Mutating a minibinder against a bacterial nuclease domain

The target is a bacterial Phage-Barnase-EndoU-ColicinE5/D-RelE like nuclease 2 domain-containing protein.

Target sequence: MTWKLVNYCDENDYRAHFVRVYCSGPINTHDGIAVRFRRDQFDHCFYESTRRNGIKDQFSGVRAERIDWIKATLEDPSACQLAGWDAQKRRYDHNRRVALVKGNYVVVISLKSKTTANFVTAYLMDTPASLQKLTKAPKWVPPP

Starting binder: QIVNGIDLDAFDASPELKADMEVFLELAEKYMPDDADFQYFKKEAGKLTSDQFEDRFAELQFRLVPLENFPANQ

Predicted structure:
């Protein structure tokens, strides 16, 4: 487990890193949830839209250098686990979505079963106000 | 079923998830129609596979659900 930054010169090295570390098998959370990754999630996580027009057109070195932080957050027992909201039921739903937060880094997973999940995305929150709002969500309680 | 220009029946999702999606997207359109993350989601939706759509929806919910954005949640 490491919170170190990863420094490559080429986005293709970050892509190979993502495939090797994340796409070759699940990463377990500290509490035993197997999280699976898809190769196409690299493009969503590490590119950004410079014009907000539905086209991700710029590789983000700031996101990419934190590529190992996804695994570190999933494995860190001190990361805050937050439940997602269900609009139809007007309540937090502990069965579908979890955000894991360490400092200002957020990893979102989508539960498939009590012991399996899909990775969704990861990002830095860049303002204290946004972080405070997210962390008002109730702590995730694993379903029985 | 079409919600805010998005065909939810085009995606392979459970009825419970589709019900959540429908209500959430209606609330977002009502209370934050000009939100940049919401507008980006709507613009991107037609290009997504079912797995990608579910990912983007989950992300959108966490980005928009600081509860101050939905008066009905206050």
């Amino acid at each position: 487990m490491t919170w170190k930054l990863v420094n490559y010169c080429d986005e293709n090295d970050y892509r190979a890193h993502f495939v090797r570390v994340y796409c070759s098998g699940p990463i377990n959370t500290h509490d035993g949830i197997a999280v699976r990754f898809r190769r196409d999630q690299f493009d969503h996580c590490f590119y950004e839209s410079t014009r907000r027009n539905g086209i991700k057109d710029q590789f983000s070195g700031v996101r990419a250098e934190r590529i190992d932080w996804i695994k570190a957050t999933l494995e860190d027992p001190s990361a805050c686990q937050l439940a997602g909201w269900d609009a139809q039921k007007r309540r937090y739903d502990h069965n579908r979505r979890v955000a894991l937060v360490k400092g200002n880094y957020v990893v979102v997973i989508s539960l498939k079963s009590k012991t399996t999940a899909n990775f969704v995305t990861a990002y830095l929150m860049d303002t204290p106000a946004s972080l405070q709002k997210l962390t008002k969500a109730p702590k995730w309680v694993p379903p029985p | 079923q079409i919600v805010n220009g998005i065909d939810l029946d085009a995606f392979d999702a459970s009825p419970e998830l589709k019900a959540d999606m429908e209500v959430f997207l209606e609330l977002a359109e009502k209370y934050m129609p000009d939100d940049a993350d919401f507008q980006y989601f709507k613009k991107e939706a037609g290009k997504l596979t079912s797995d990608q759509f579910e990912d983007r929806f989950a992300e959108l919910q966490f980005r928009l659900v600081p509860l101050e954005n939905f008066p009905a949640n206050q």

Every structure and binding outcome here is a computed prediction, not a measurement.

The first trial combines D20→R and F24→W in the binder's first helix. D20 forms salt bridges with the target's R96 and R97, while F24 rests against the target's A87. With both mutations, predicted binding deteriorates sharply versus the starting design, our baseline. The model cannot place the variant reliably. Putting an arginine beside the target's arginines may cause repulsion, but the larger tryptophan could also be responsible.

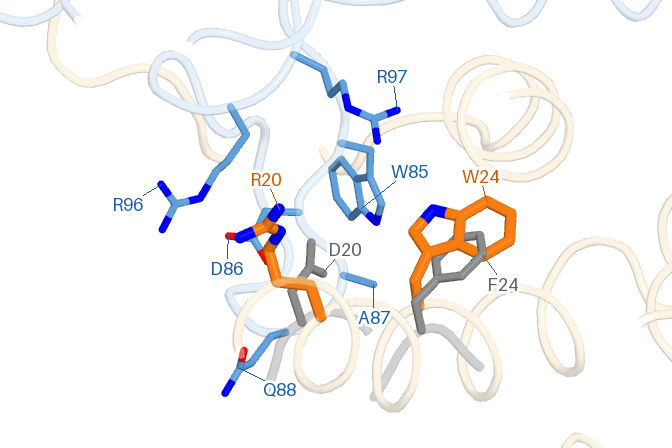
D20→R and F24→W near the target's A87, R96 and R97, with old side chains in gray, new ones in orange and target residues in blue. Dashes in these pictures mark polar contacts in a single prediction; the discussion ignores those that don't recur across predictions.

Q52→E changes a glutamine in the binder's third helix that hydrogen bonds to the target's D40. Versus the baseline, the variant is predicted to bind worse. The hydrogen bond is gone, and one negative charge now sits near another. A neutral amide, which can donate a hydrogen bond, likely suits this aspartate better.

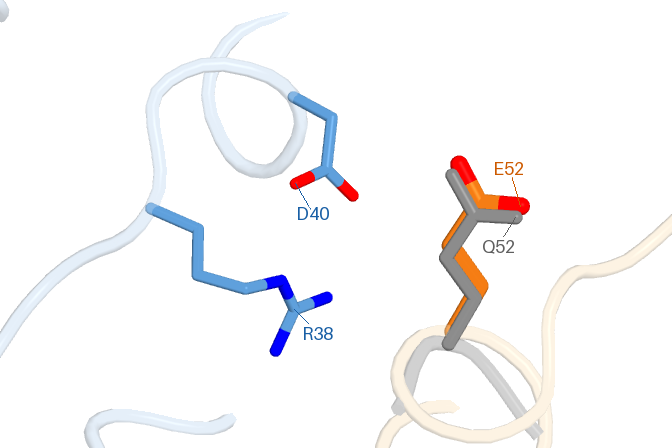
Q52→E beside the target's R38 and D40.

F24→Q and Q52→R replace the ring that touches the target's A87 and the amide that bonds to its D40. The pair is expected to lower affinity greatly. No dependable binding position emerges, so contacts cannot explain the result. Losing a nonpolar surface at position 24 and lengthening the side chain at 52 are both plausible costs.

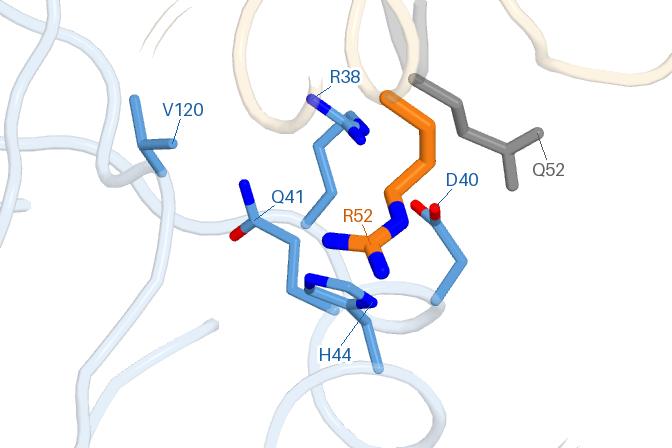
Q52→R laid onto the earlier design's pose, near the target's R38, D40 and Q41.

E54→D and E59→K both lie in the third helix. E54 only grazes the target's S110, whereas E59 hydrogen bonds to the target's H44 and leans on its T121. Going by the model, these mutations probably impair binding severely. The complex becomes uncertain. Reversing the charge beside the histidine is the more obvious suspect, although aspartate is also a poorer helix former than glutamate.

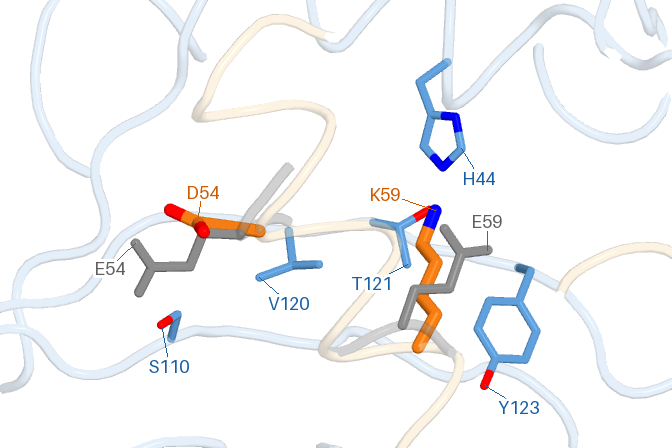
E59→K and E54→D laid onto the earlier design's pose, near the target's H44, S110 and T121.

P66→E and E68→M alter the loop after the third helix, where P66 touches the target's K133 and E68 forms a salt bridge with its K136. Predicted binding falls far below the baseline, with no convincing placement on the target. Methionine cannot make that salt bridge, and removing proline may loosen the loop, but the effects cannot be separated.

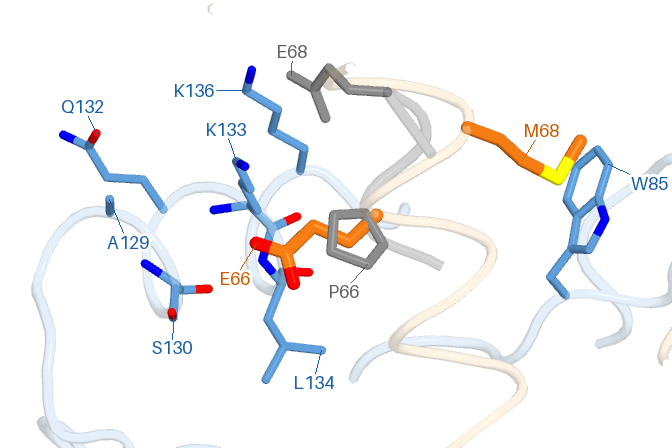
P66→E and E68→M laid onto the earlier design's pose, near the target's K133 and K136.

A13→L enlarges a loop residue of the binder that has no consistent contact with the target. Versus the baseline, it binds better in the prediction, and it is carried forward. The leucine makes no lasting contact either. Far along the chain, the binder's P66 reaches the target's L134 and its A72 reaches W85, while its E68 loses the salt bridge and its N73 leaves W85. The contacts offer no clear explanation, so the effect may be indirect.

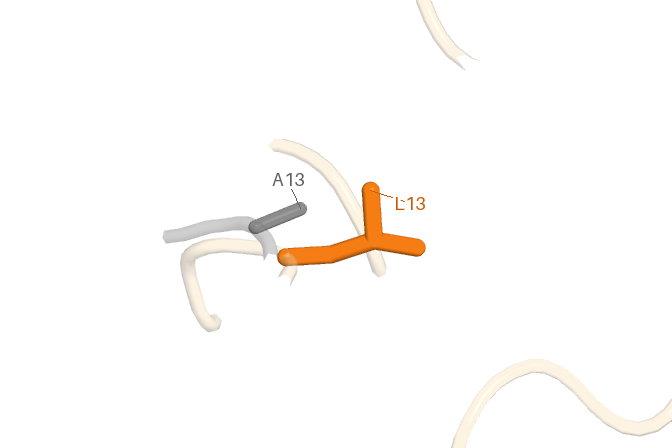
A13→L, with no target residue close enough to be drawn.

The next trial pairs L17→A and E59→L. In the first helix, L17 just brushes the target's R96 and R97, while E59 is the hydrogen-bond partner of the target's H44. These mutations are expected to reduce affinity substantially, and the model finds no trustworthy pose. Both variants lacking E59 have now fared this way, suggesting that its carboxylate matters, though each carries a second mutation.

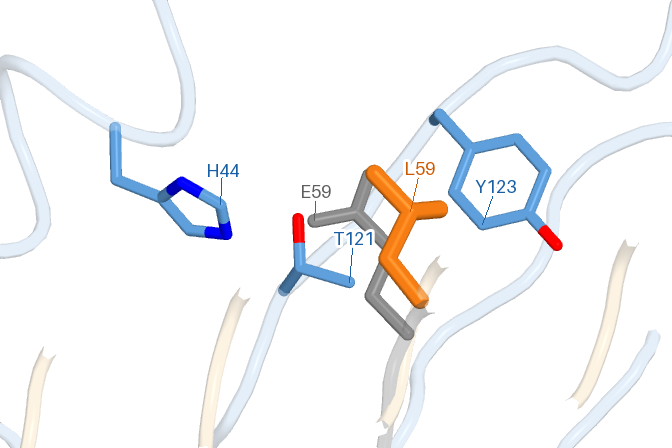
E59→L beside the target's H44, T121 and Y123.

D20→P acts alone on the aspartate that pairs with the target's R96 and R97 and hydrogen bonds to the backbone of its A87. The computed result is that it probably impairs binding a great deal. Proline loses these interactions and merely touches the target's Q88. The missing negative charge is a likely cause, perhaps compounded by proline's tendency to distort a helix.

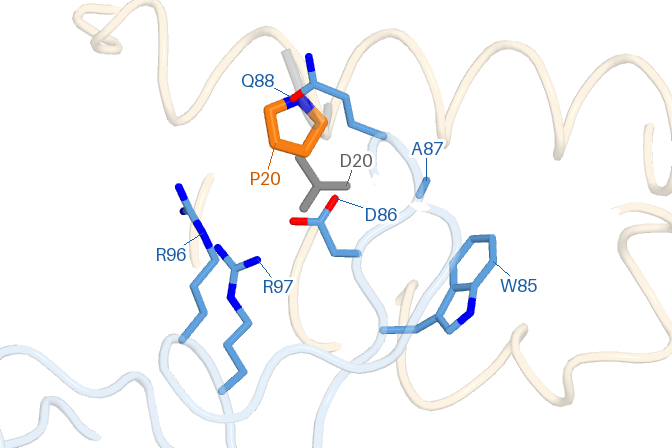
D20→P among the target's A87, Q88, R96 and R97.

L17→R and D55→A take on a peripheral residue and a well-connected one. L17 skims the target's R96 and R97, while D55, in the third helix, forms a salt bridge with the target's R38, hydrogen bonds to its Q41 and touches its V120. Modelled binding deteriorates steeply, and the binder's position is unresolved. Alanine cannot supply those polar interactions, and the new arginine may be repelled by the target's own. Either could account for the drop.

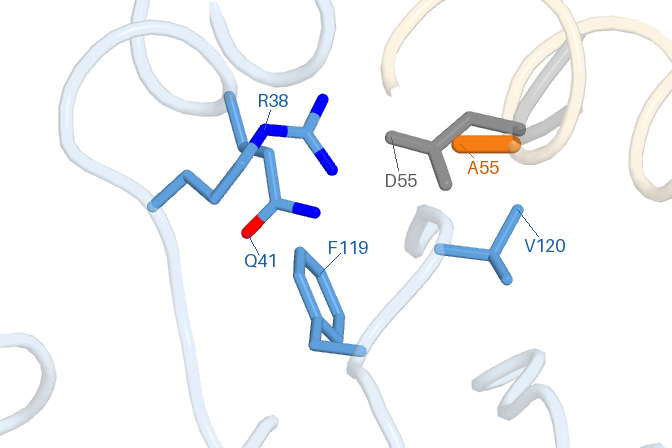
D55→A laid onto the earlier design's pose, near the target's R38, Q41 and V120.

D20→R returns, this time with Q61→Y. D20 is paired with the target's R96 and R97, and Q61, in the third helix, lies against its G84 and W85. Versus the baseline, this combination is predicted to bind worse. The binder shifts, and its R20 hydrogen bonds to the backbone of the target's W85 and A87, while its Y61 touches the same residues as the glutamine did. Those backbone bonds may not make up for the lost salt bridges, though the tyrosine's share is unknown.

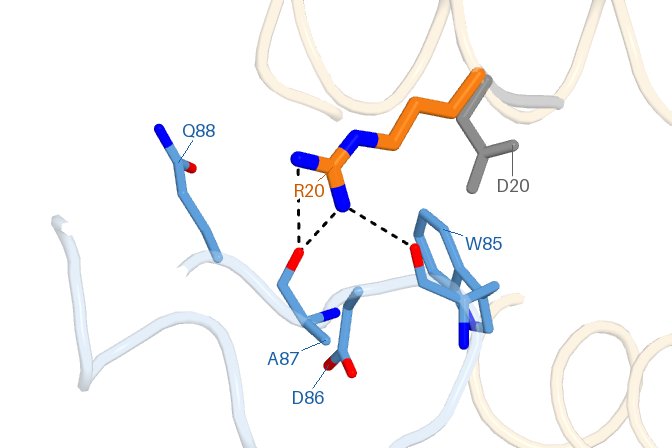
D20→R near the target's W85 and A87, with the old binder laid onto the new pose.

D20→E comes with L67→A. Besides its salt bridges, D20 sits close to the target's like-charged D86, while L67, in the loop after the third helix, has no stable target contact. The pair is expected to raise affinity, and both mutations join A13→L in the baseline.

The binder's E20 keeps the salt bridges to R96 and R97 and remains near D86, and its A67 settles against the target's W85 and Y92. In the second helix, Y40 gains contact with the target's R52 and a hydrogen bond to the backbone of its I55. Glutamate's extra reach could help, as could a smaller residue letting the loop lie closer, but neither mutation can be credited alone.

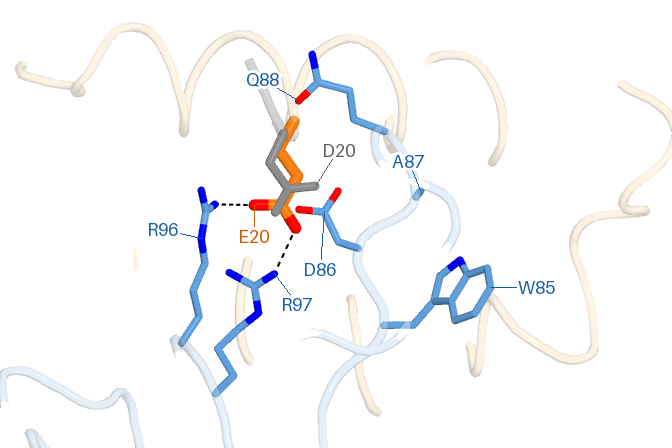
D20→E beside the target's D86, R96 and R97.

N69→D puts a charge on a loop residue that hydrogen bonds to the target's K133. By the prediction, it probably makes no difference to binding, and the baseline keeps asparagine. An acid near a lysine sounds attractive, yet D69 forms no persistent contact. Neighboring loop contacts rearrange, suggesting that the original hydrogen bond is dispensable.

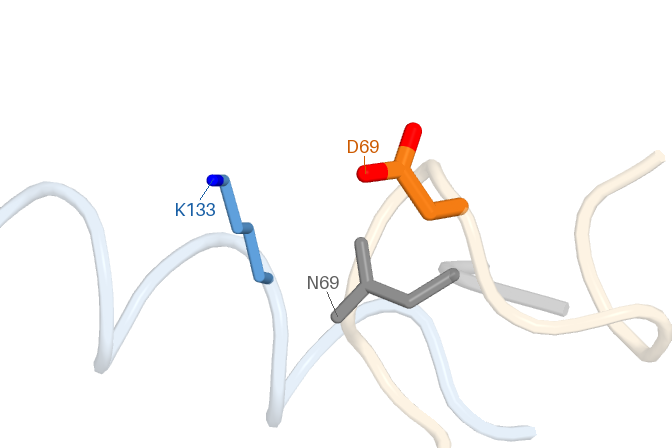
N69→D near the target's K133.

P66→Y replaces the loop proline, which now rests on the target's W85. Computed binding deteriorates greatly versus the baseline. The tyrosine touches the target's M125 and L134 instead and makes a backbone hydrogen bond to its K133. Elsewhere, the binder's F24 leaves the target's A87, and its Y40 leaves S49 and R52. Proline may hold the loop in a useful shape, which would also fit the earlier variant containing P66→E.

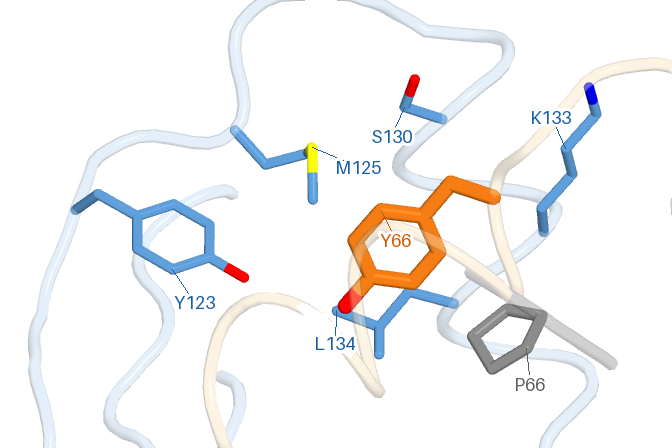
P66→Y near the target's M125, K133 and L134, with the old binder laid onto the new pose.

E44→A and Q52→R are tried together. The binder's E44, in the second helix, touches the target's G54, and its Q52 hydrogen bonds to D40. Versus the baseline, the predicted complex is weaker. Alanine keeps the G54 contact and arginine forms a salt bridge with D40, but the binder's Y40 loses its hydrogen bond to the target's I55 backbone. A new salt bridge evidently need not bring a net gain, although the cost could come from either mutation.

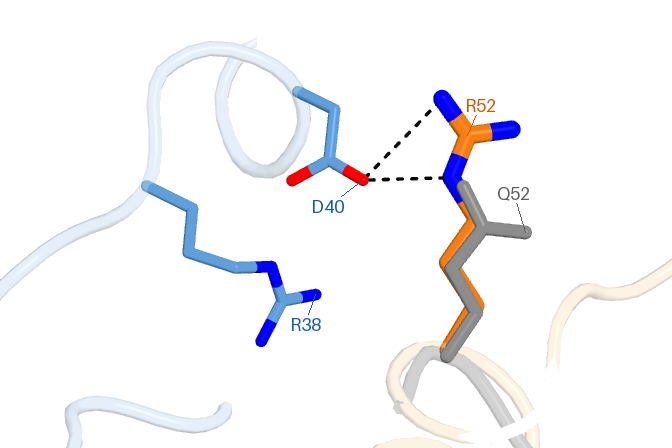
Q52→R beside the target's R38 and D40.

E20→K and A58→Q change the acid facing the target's R96 and R97 and a small third-helix residue tucked against its R97 and V120. They are expected to lower affinity dramatically, and no credible binding arrangement is found. Lysine brings positive charge to an already positive patch, while glutamine may be too large for the alanine's space. Both explanations remain open.

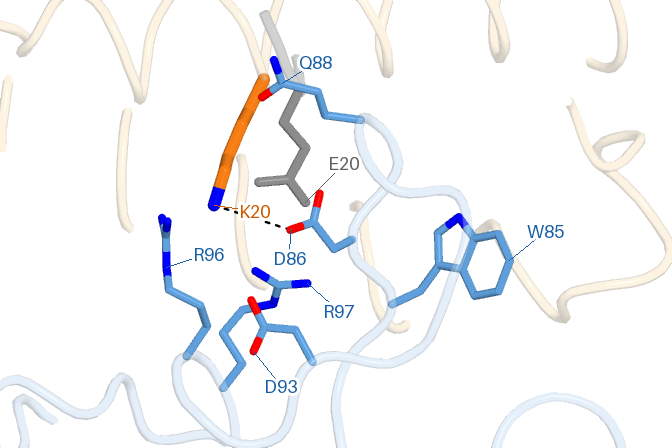
E20→K near the target's D86, R96 and R97.

A36→V enlarges a second-helix residue that makes only glancing contact with the target's R52. In the model it probably leaves binding unchanged, and it is not kept. The valine finds no regular partner, while the binder's Y40 trades the target's R52 for K56. Position 36 seems too peripheral for a little extra bulk to matter.

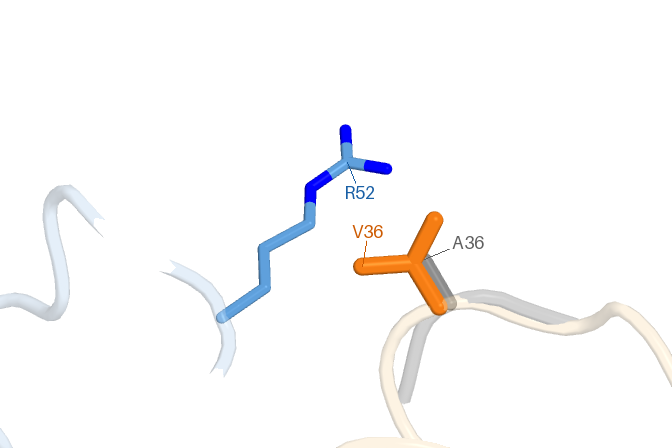
A36→V near the target's R52.

A19→G removes a first-helix methyl group at the very edge of contact with the target's Q88. Predicted binding holds steady, and the baseline stays as it is. Glycine is just as marginally in touch with Q88, and no other contacts change, so the methyl group appears to contribute little.

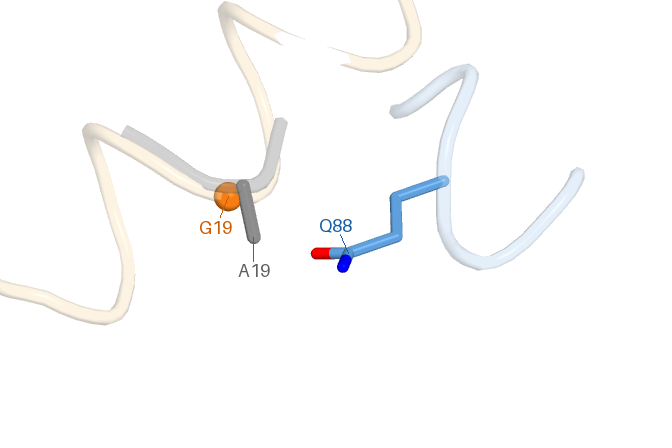
A19→G near the target's Q88.

E20→I and Y40→R replace the acid paired with the target's R96 and R97 and the tyrosine that lies along its S49, R52 and G54 and bonds to its I55 backbone. Versus the baseline, the variant is predicted to bind far worse. Isoleucine touches the target's D86, Q88 and R96 but cannot form salt bridges, and the new arginine hardly reaches G54. Interactions are lost at both sites, and both losses may contribute.

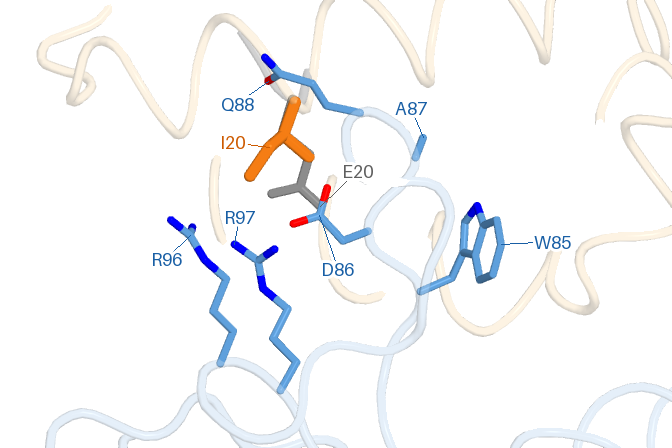
E20→I among the target's D86, Q88 and R96.

V65→L lengthens a loop residue that sits against the target's K133 and L134. The mutation is expected to leave affinity intact, and valine is retained. Leucine keeps those contacts and adds the target's S130, while the binder's N69 loses its hydrogen bond to K133. The site seems to accommodate either aliphatic side chain.

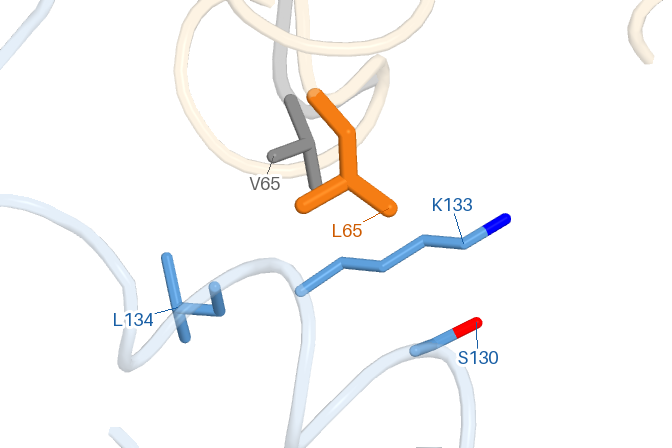
V65→L beside the target's S130, K133 and L134.

The best design overall carries A13→L, D20→E and L67→A. It is predicted to bind far better than the starting design, and its interface is modelled with confidence.

Final binder: QIVNGIDLDAFDLSPELKAEMEVFLELAEKYMPDDADFQYFKKEAGKLTSDQFEDRFAELQFRLVPAENFPANQ

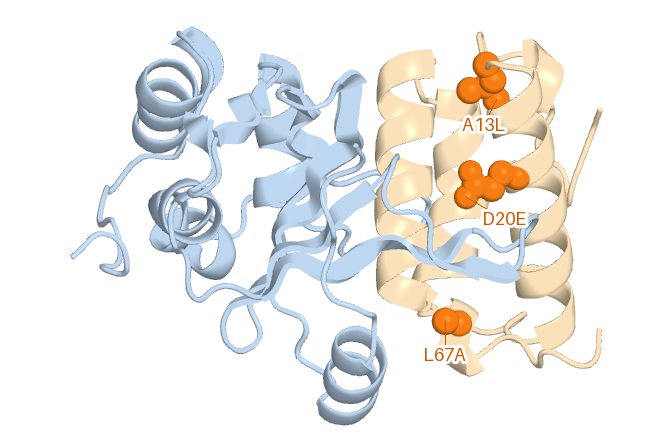
The final complex, with the target in pale blue, the binder in pale orange and the side chains that differ from the start as orange spheres.

The predictions favor an acid at binder position 20, facing the target's R96 and R97, despite the nearby D86. Every variant with a basic or nonpolar residue there falls behind, although only proline was tried alone.

Along the third helix, they favor neutral Q52 beside the target's D40, the acids D55 and E59 facing its R38 and H44, and a small A58 against its V120. The evidence for positions 55, 58 and 59 comes only from paired mutations. The binder's F62 sits in a largely nonpolar patch formed by the target's A83, V98, A99 and V108, and its R56 and R63 meet the target's H44 and Y123. These look important structurally but were never mutated.

Elsewhere, the favored design keeps aromatic F24 on the target's A87 and Y40 along its loop from S49 to I55, again with support only from paired mutations. The binder's closing loop has rigid P66 and small A67 by the target's W85, aliphatic V65 against its L134, and acidic E68 by its K136. Leucine at binder position 13 helps predicted binding without a steady target contact, while positions 19, 36, 65 and 69 tolerate the modest changes tried.

What the predictions discourage is removing the acids that face the target's arginines and histidine, placing an acid beside its D40, or giving up the binder's P66, even for a larger side chain that makes new contacts.